Interviewer: An aspartate sits between two arginines on a helix of our target, a DUF4890 domain-containing protein from Bacteroidota.

The target sequence is: MKNTIILALFILFTAAIPAKAQNKKLNAEQKTELKQRFEDYRARLNLNPIQATEVRAIDSAYLMGLAELKKSSSGKFAKLKKFKGISADRDKKMKGVLNDTQYKQYLEFKEEMKQELKEMNQKQ

The starting nanobody is: DVQLQESGGGLVQAGGSLRLSCAASGSISRFMAMGWWRQAPGKEREFVARINFGGSTELADSVKGRFTISIDSAENTLALQMNRLKPEDTAVYYCFAQRLLTYWGQGTQVTVSS

How do they meet?

Designer: These structures and outcomes all come from a prediction model, so real binding may differ. Numbering each chain sequentially, without an antibody scheme, that aspartate is D40, between R37 and R44. The binder's CDR2 loop meets it through R50 and N52, CDR1 lies along target R44, and CDR3 reaches target R37 and E116.

Interviewer: What does R30→K do in the binder's CDR1?

Designer: The modelled interaction is essentially unchanged. Arginine only grazes target R44 and E112, and lysine grazes E112 alone, so little seems at stake. The starting design remains the current lead.

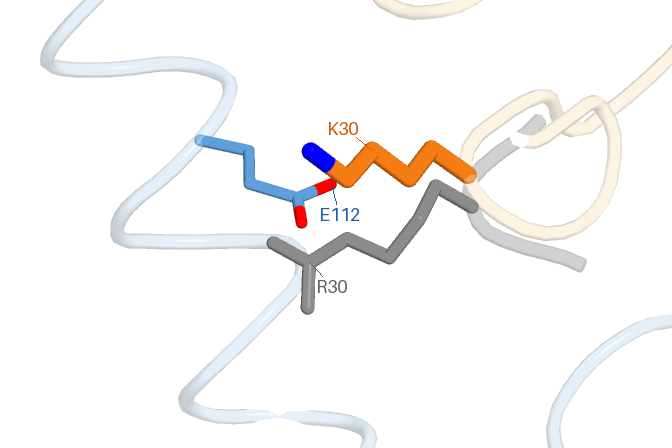
R30→K beside target E112, with the old side chain gray, the new one orange and target residues blue. Here and below, any dashes link polar atoms that lie close in one sampled model; the discussion ignores those that don't recur across predictions.

Interviewer: And M32→R, in the same loop?

Designer: The calculation strongly disfavors it. Methionine rests against target D40, R44 and F109, while the variant has no reliable placement. A positive charge probably suits this partly hydrophobic, arginine-lined patch poorly, even with D40 nearby.

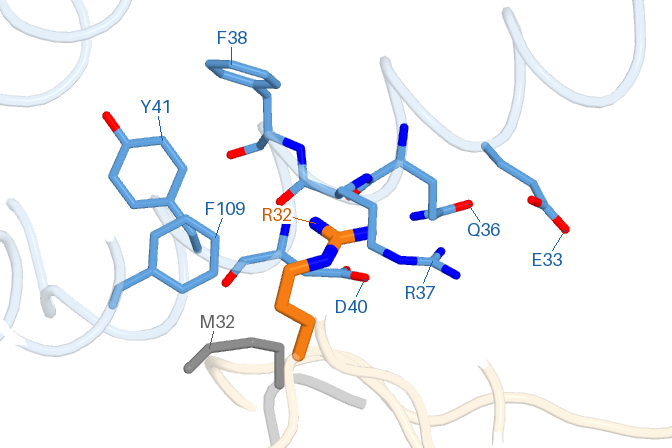
M32→R laid onto the earlier pose, with target E33, Q36, R37, F38, D40, Y41 and F109.

Interviewer: What about F53→W + R99→S + Y103→F, across CDR2 and CDR3?

Designer: The modelled interaction gets much weaker, and the pose becomes uncertain. In the current lead, F53 lies against target R44, while R99 makes a salt bridge and Y103 a hydrogen bond to target E116. Losing the charge and hydroxyl may matter, as may the larger ring.

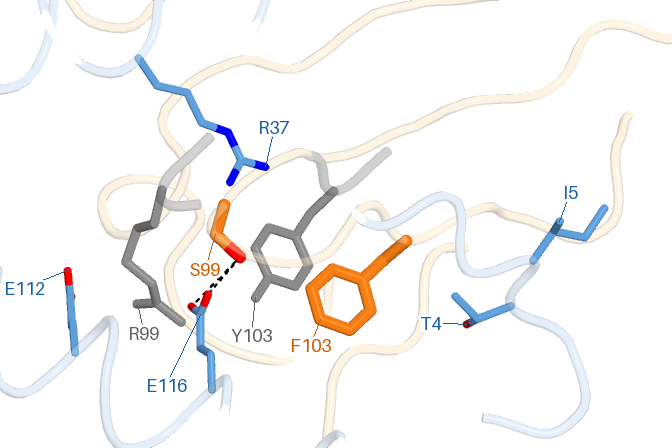
R99→S + Y103→F, with target T4, I5, R37, E112 and E116.

Interviewer: How does F31→W + G54→A fare, in CDR1 and CDR2?

Designer: It is favored by the calculation and becomes the current lead. W31 keeps the backbone hydrogen bond to target R44, and alanine's added methyl turns a glancing contact with target A43 into packing. Binder L101 and Y103 also gain packing against target M120 and E116, respectively. Neither substitution can take the credit alone.

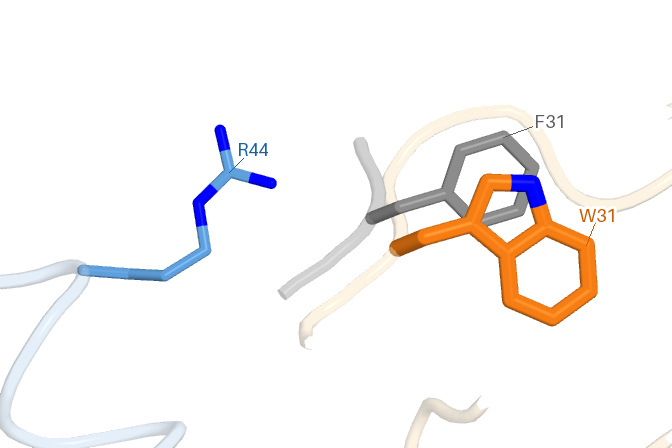
F31→W, with target R44.

Interviewer: What happens with A33→F + N52→Q + T102→G, one in each loop?

Designer: That round is heavily disfavored, with no dependable pose. Binder A33 and N52 sit by target D40, and T102 hydrogen-bonds to target R37. Crowding around the aspartate and loss of the threonine hydroxyl are both plausible causes.

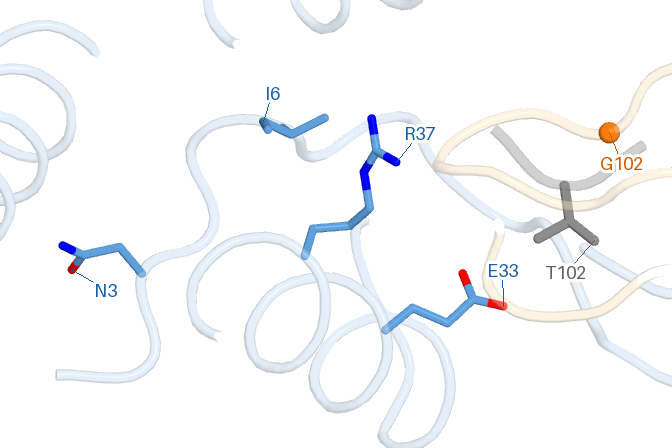
T102→G, with target N3, I6, E33 and R37.

Interviewer: And Y103→E alone, in CDR3?

Designer: The modelled interaction weakens sharply. Tyrosine both hydrogen-bonds to and lies against target E116. The variant cannot be placed confidently, but glutamate would presumably bring like charges together while removing the ring.

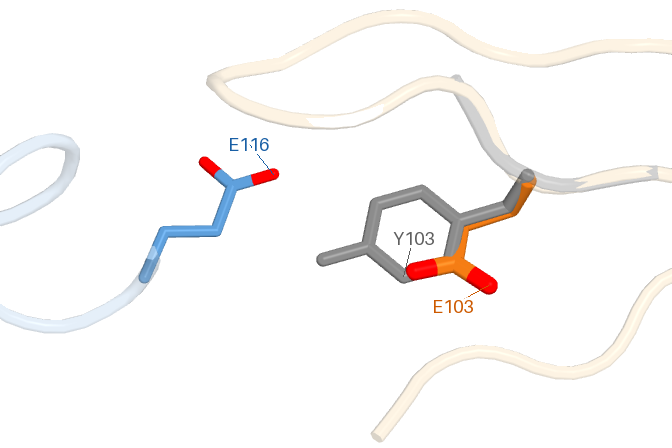
Y103→E laid onto the earlier pose, with target E116.

Interviewer: What does R99→N do in that loop?

Designer: The calculation rates it about the same, so the current lead stays. Salt bridges to target E112 and E116 give way to a hydrogen bond with E116, a backbone bond to R37 and packing against F109. Binder Y103 shifts its hydrogen bond to target E119. The new contacts apparently compensate for the lost charge.

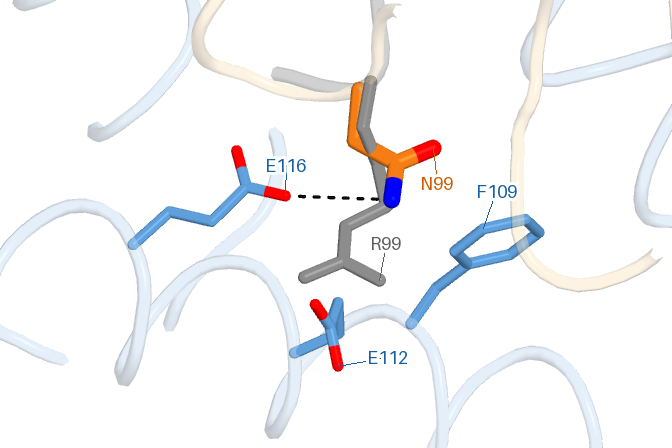
R99→N, with target F109, E112 and E116.

Interviewer: How about R50→L, in CDR2?

Designer: It is strongly disfavored by the calculation. Arginine lies against target Q36 and forms a salt bridge with D40. Leucine is shorter and uncharged, which probably explains why no convincing pose emerges.

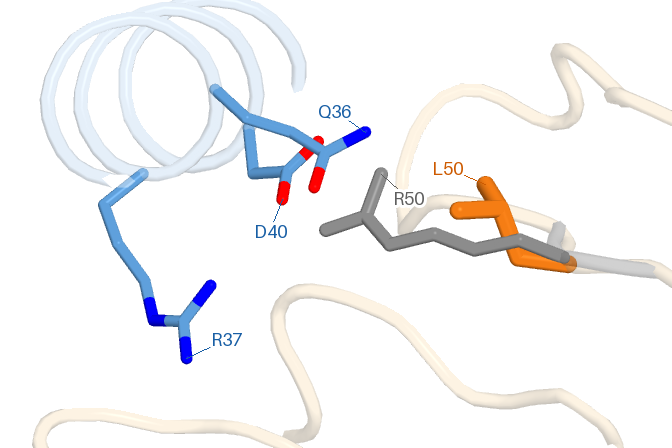
R50→L laid onto the earlier pose, with target Q36, R37 and D40.

Interviewer: And L101→Y, in CDR3?

Designer: The modelled interaction holds steady, and leucine stays. Both residues contact target I6, E116 and M120. Tyrosine adds L117 and a backbone hydrogen bond to E116, but these extra contacts bring no clear predicted gain.

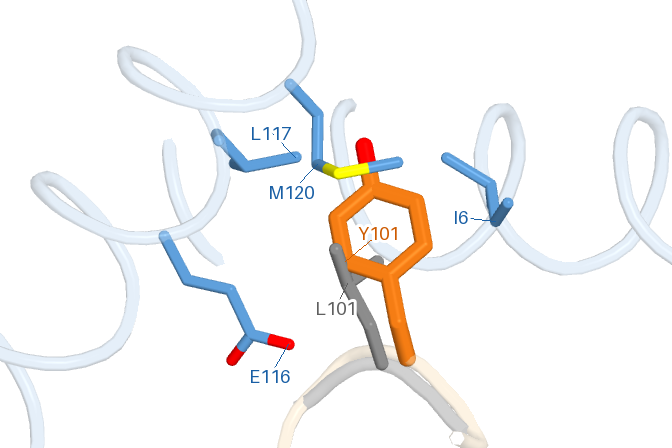
L101→Y, with target I6, E116, L117 and M120.

Interviewer: What comes of S29→R + R30→K + M32→W, all in CDR1?

Designer: The modelled interaction gets stronger, making this the current lead. R29 gains a backbone hydrogen bond to target R44, while K30 gives up the salt bridges to target E108 and E112 that R30 makes in the preceding lead. W32 keeps methionine's contacts with target Y41, F109 and M113, trading R44 for R37 and D40. Binder A33 settles against target D40, and L100 leaves target L9. The broad indole ring may fill this patch better, though the round does not isolate it.

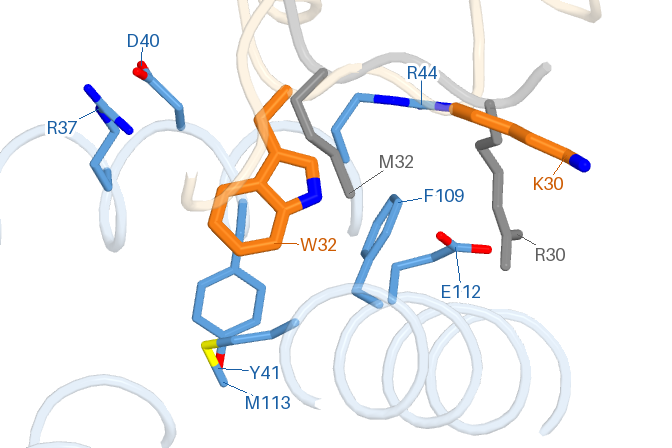
M32→W + R30→K, with target R37, D40, Y41, R44, F109, E112 and M113.

Interviewer: What about N52→Y + F53→S + Y103→M?

Designer: The calculation disfavors it by a wide margin and finds no trustworthy pose. The substitutions remove the amide bonded to target D40, the ring against R44 and the hydroxyl bonded to E116. Any of those losses could contribute.

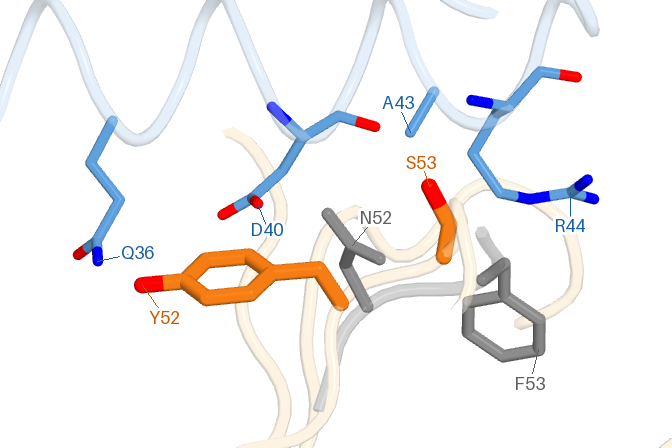
N52→Y + F53→S laid onto the earlier pose, with target Q36, D40, A43 and R44.

Interviewer: And R29→D + N52→P + R99→N?

Designer: A much weaker modelled interaction results, with placement unresolved. In the current lead, R29 bonds through its backbone to target R44, N52 bonds to D40, and R99 pairs with E112 and E116. Since R99→N alone is tolerated in an earlier lead, suspicion falls on the charge reversal or on proline, which lacks asparagine's side-chain amide and constrains the loop.

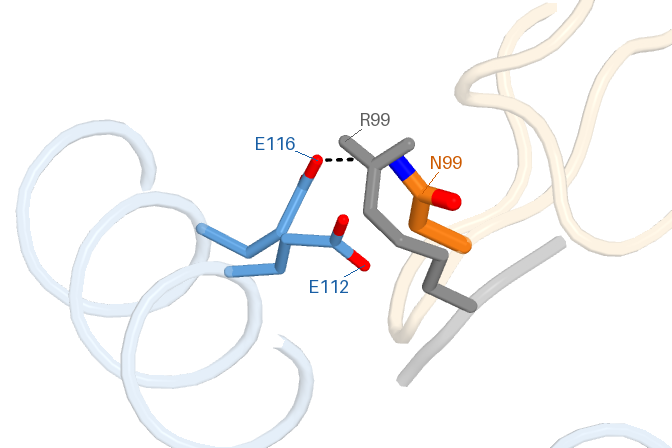
R99→N, with target E112 and E116.

Interviewer: How does W31→D + R99→N turn out?

Designer: It is strongly disfavored, without a reliable pose. R99's salt bridges to target E112 and E116 go again, but the earlier tolerance points toward W31→D or the combination. W31 bonds to target R44 through its backbone, so that contact alone does not explain the drop. Perhaps the ring supports the loop's shape.

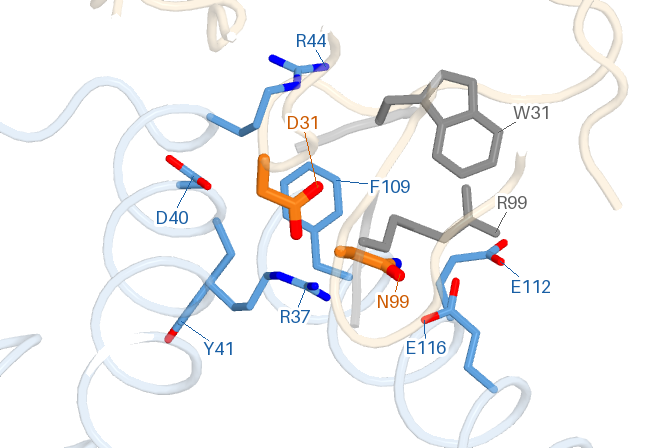
R99→N + W31→D laid onto the earlier pose, with target R37, D40, Y41, R44, F109, E112 and E116.

Interviewer: What does I28→T do in CDR1?

Designer: The calculation favors it, and it becomes the current lead. Neither residue touches the target consistently. Nearby, binder R29 exchanges its backbone bond to target R44 for packing against E112, and K30 settles against R44. An indirect adjustment of the loop is possible, but the contacts give no clear explanation.

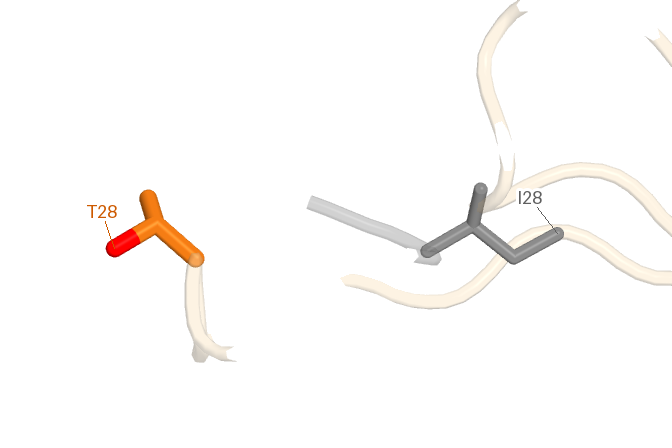
I28→T, with the old binder laid onto the new pose and no target residue close enough to draw.

Interviewer: And K30→R + W32→F?

Designer: The modelled interaction gets weaker, so neither is kept. R30 leaves the like-charged target R44, contacts F109 and forms salt bridges with E108 and E112. F32 keeps most of tryptophan's partners but swaps target R37 for R44. The smaller ring may cost more than the bridges return, although the two effects are not separated.

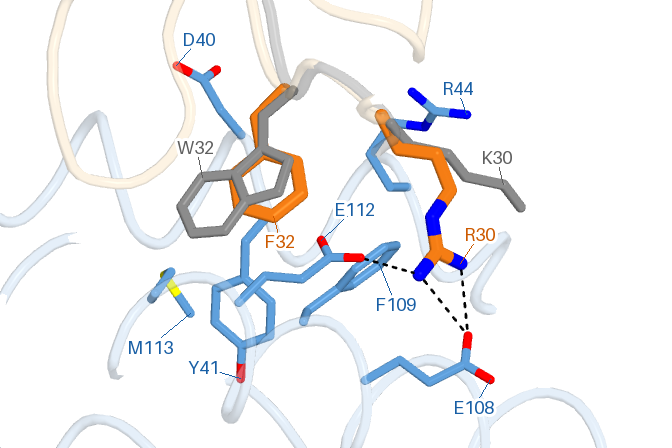
W32→F + K30→R, with target D40, Y41, R44, E108, F109, E112 and M113.

Interviewer: What happens with W32→R + L100→Y?

Designer: The calculation heavily disfavors the pair, leaving the pose uncertain. Arginine again puts charge by target Y41, F109 and M113, where tryptophan packs. In CDR3, L100 nestles against target L9, M113 and L117, with backbone bonds to R37 and E116, and a bulkier tyrosine might disturb that fit.

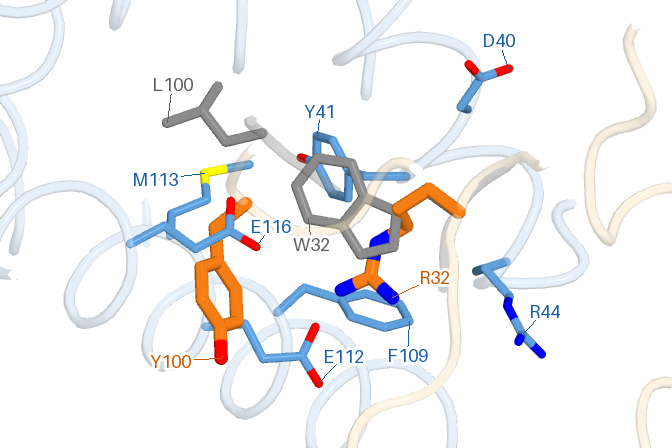
L100→Y + W32→R laid onto the earlier pose, with target D40, Y41, R44, F109, E112, M113 and E116.

Interviewer: How about F53→T alone?

Designer: The modelled interaction becomes far weaker. Threonine still touches target R44, and binder D1 even gains a salt bridge to target K123. A small branched side chain probably cannot replace a flat aromatic face against arginine.

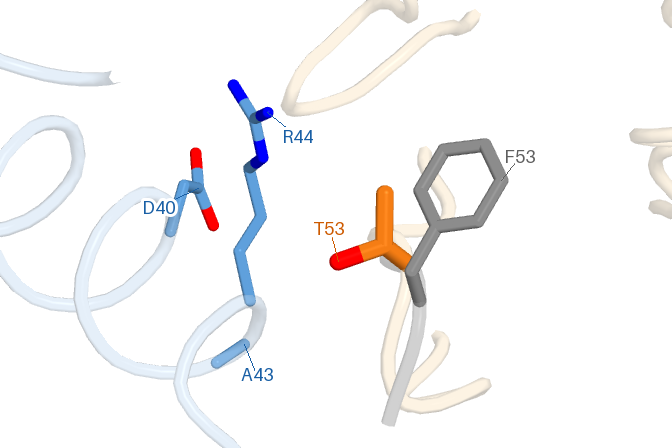
F53→T, with target D40, A43 and R44.

Interviewer: And R50→L + Q98→M + L100→M?

Designer: It is strongly disfavored, and no clear pose emerges. The salt bridge to target D40 is removed, while Q98's packing against target R37 and L100's hydrophobic fit are put at risk. R50→L alone causes a similar drop earlier, so this says little about the methionines.

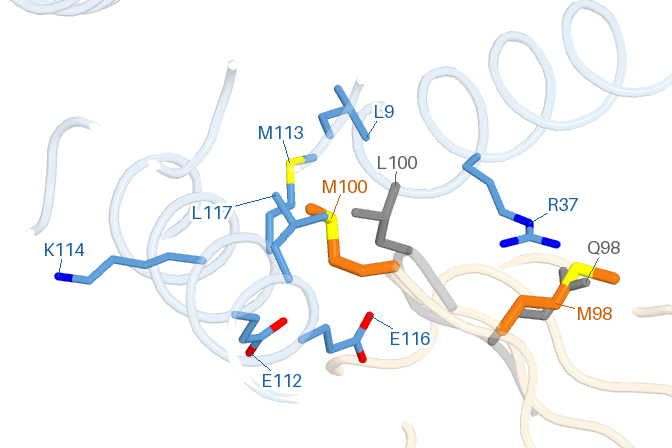
L100→M + Q98→M laid onto the earlier pose, with target L9, R37, E112, M113, K114, E116 and L117.

Interviewer: Which design comes out best overall?

Designer: The one carrying I28→T + S29→R + R30→K + F31→W + M32→W + G54→A. Its modelled interaction is much stronger than the starting design's, with moderate confidence in the predicted interface.

Its sequence is: DVQLQESGGGLVQAGGSLRLSCAASGSTRKWWAMGWWRQAPGKEREFVARINFAGSTELADSVKGRFTISIDSAENTLALQMNRLKPEDTAVYYCFAQRLLTYWGQGTQVTVSS

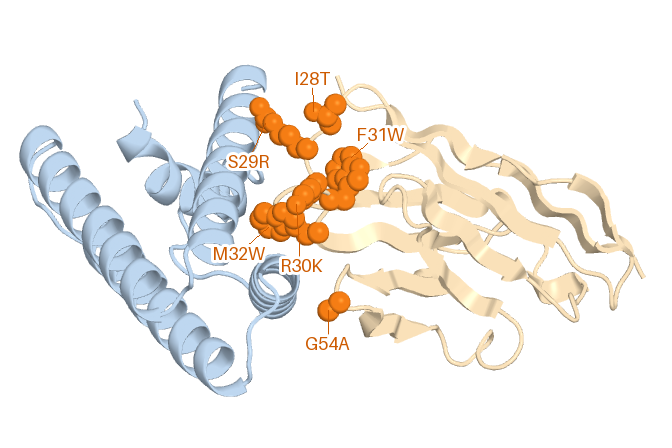
The whole final complex, with the target pale blue, the binder pale orange and side chains that differ from the start as orange spheres.

Interviewer: So what does this target want from a binder?

Designer: The predictions favor a positive R50 paired with target D40, an aromatic F53 against target R44, and Y103 offering its ring and hydroxyl to target E116. Single substitutions support each of these. They also favor a large hydrophobic residue at binder position 32 against target Y41, F109 and M113, with tryptophan in the best design.

The favored designs also keep an aromatic at 31, small residues at 33 and 54, hydrogen-bonding N52 and T102, and a hydrophobic L100, though that evidence comes from combined substitutions. Positions 99 and 101 tolerate asparagine and tyrosine, respectively. The predictions argue against arginine at 32, leucine at 50, threonine at 53 and glutamate at 103, and against assuming that an extra salt bridge makes up for poorer packing.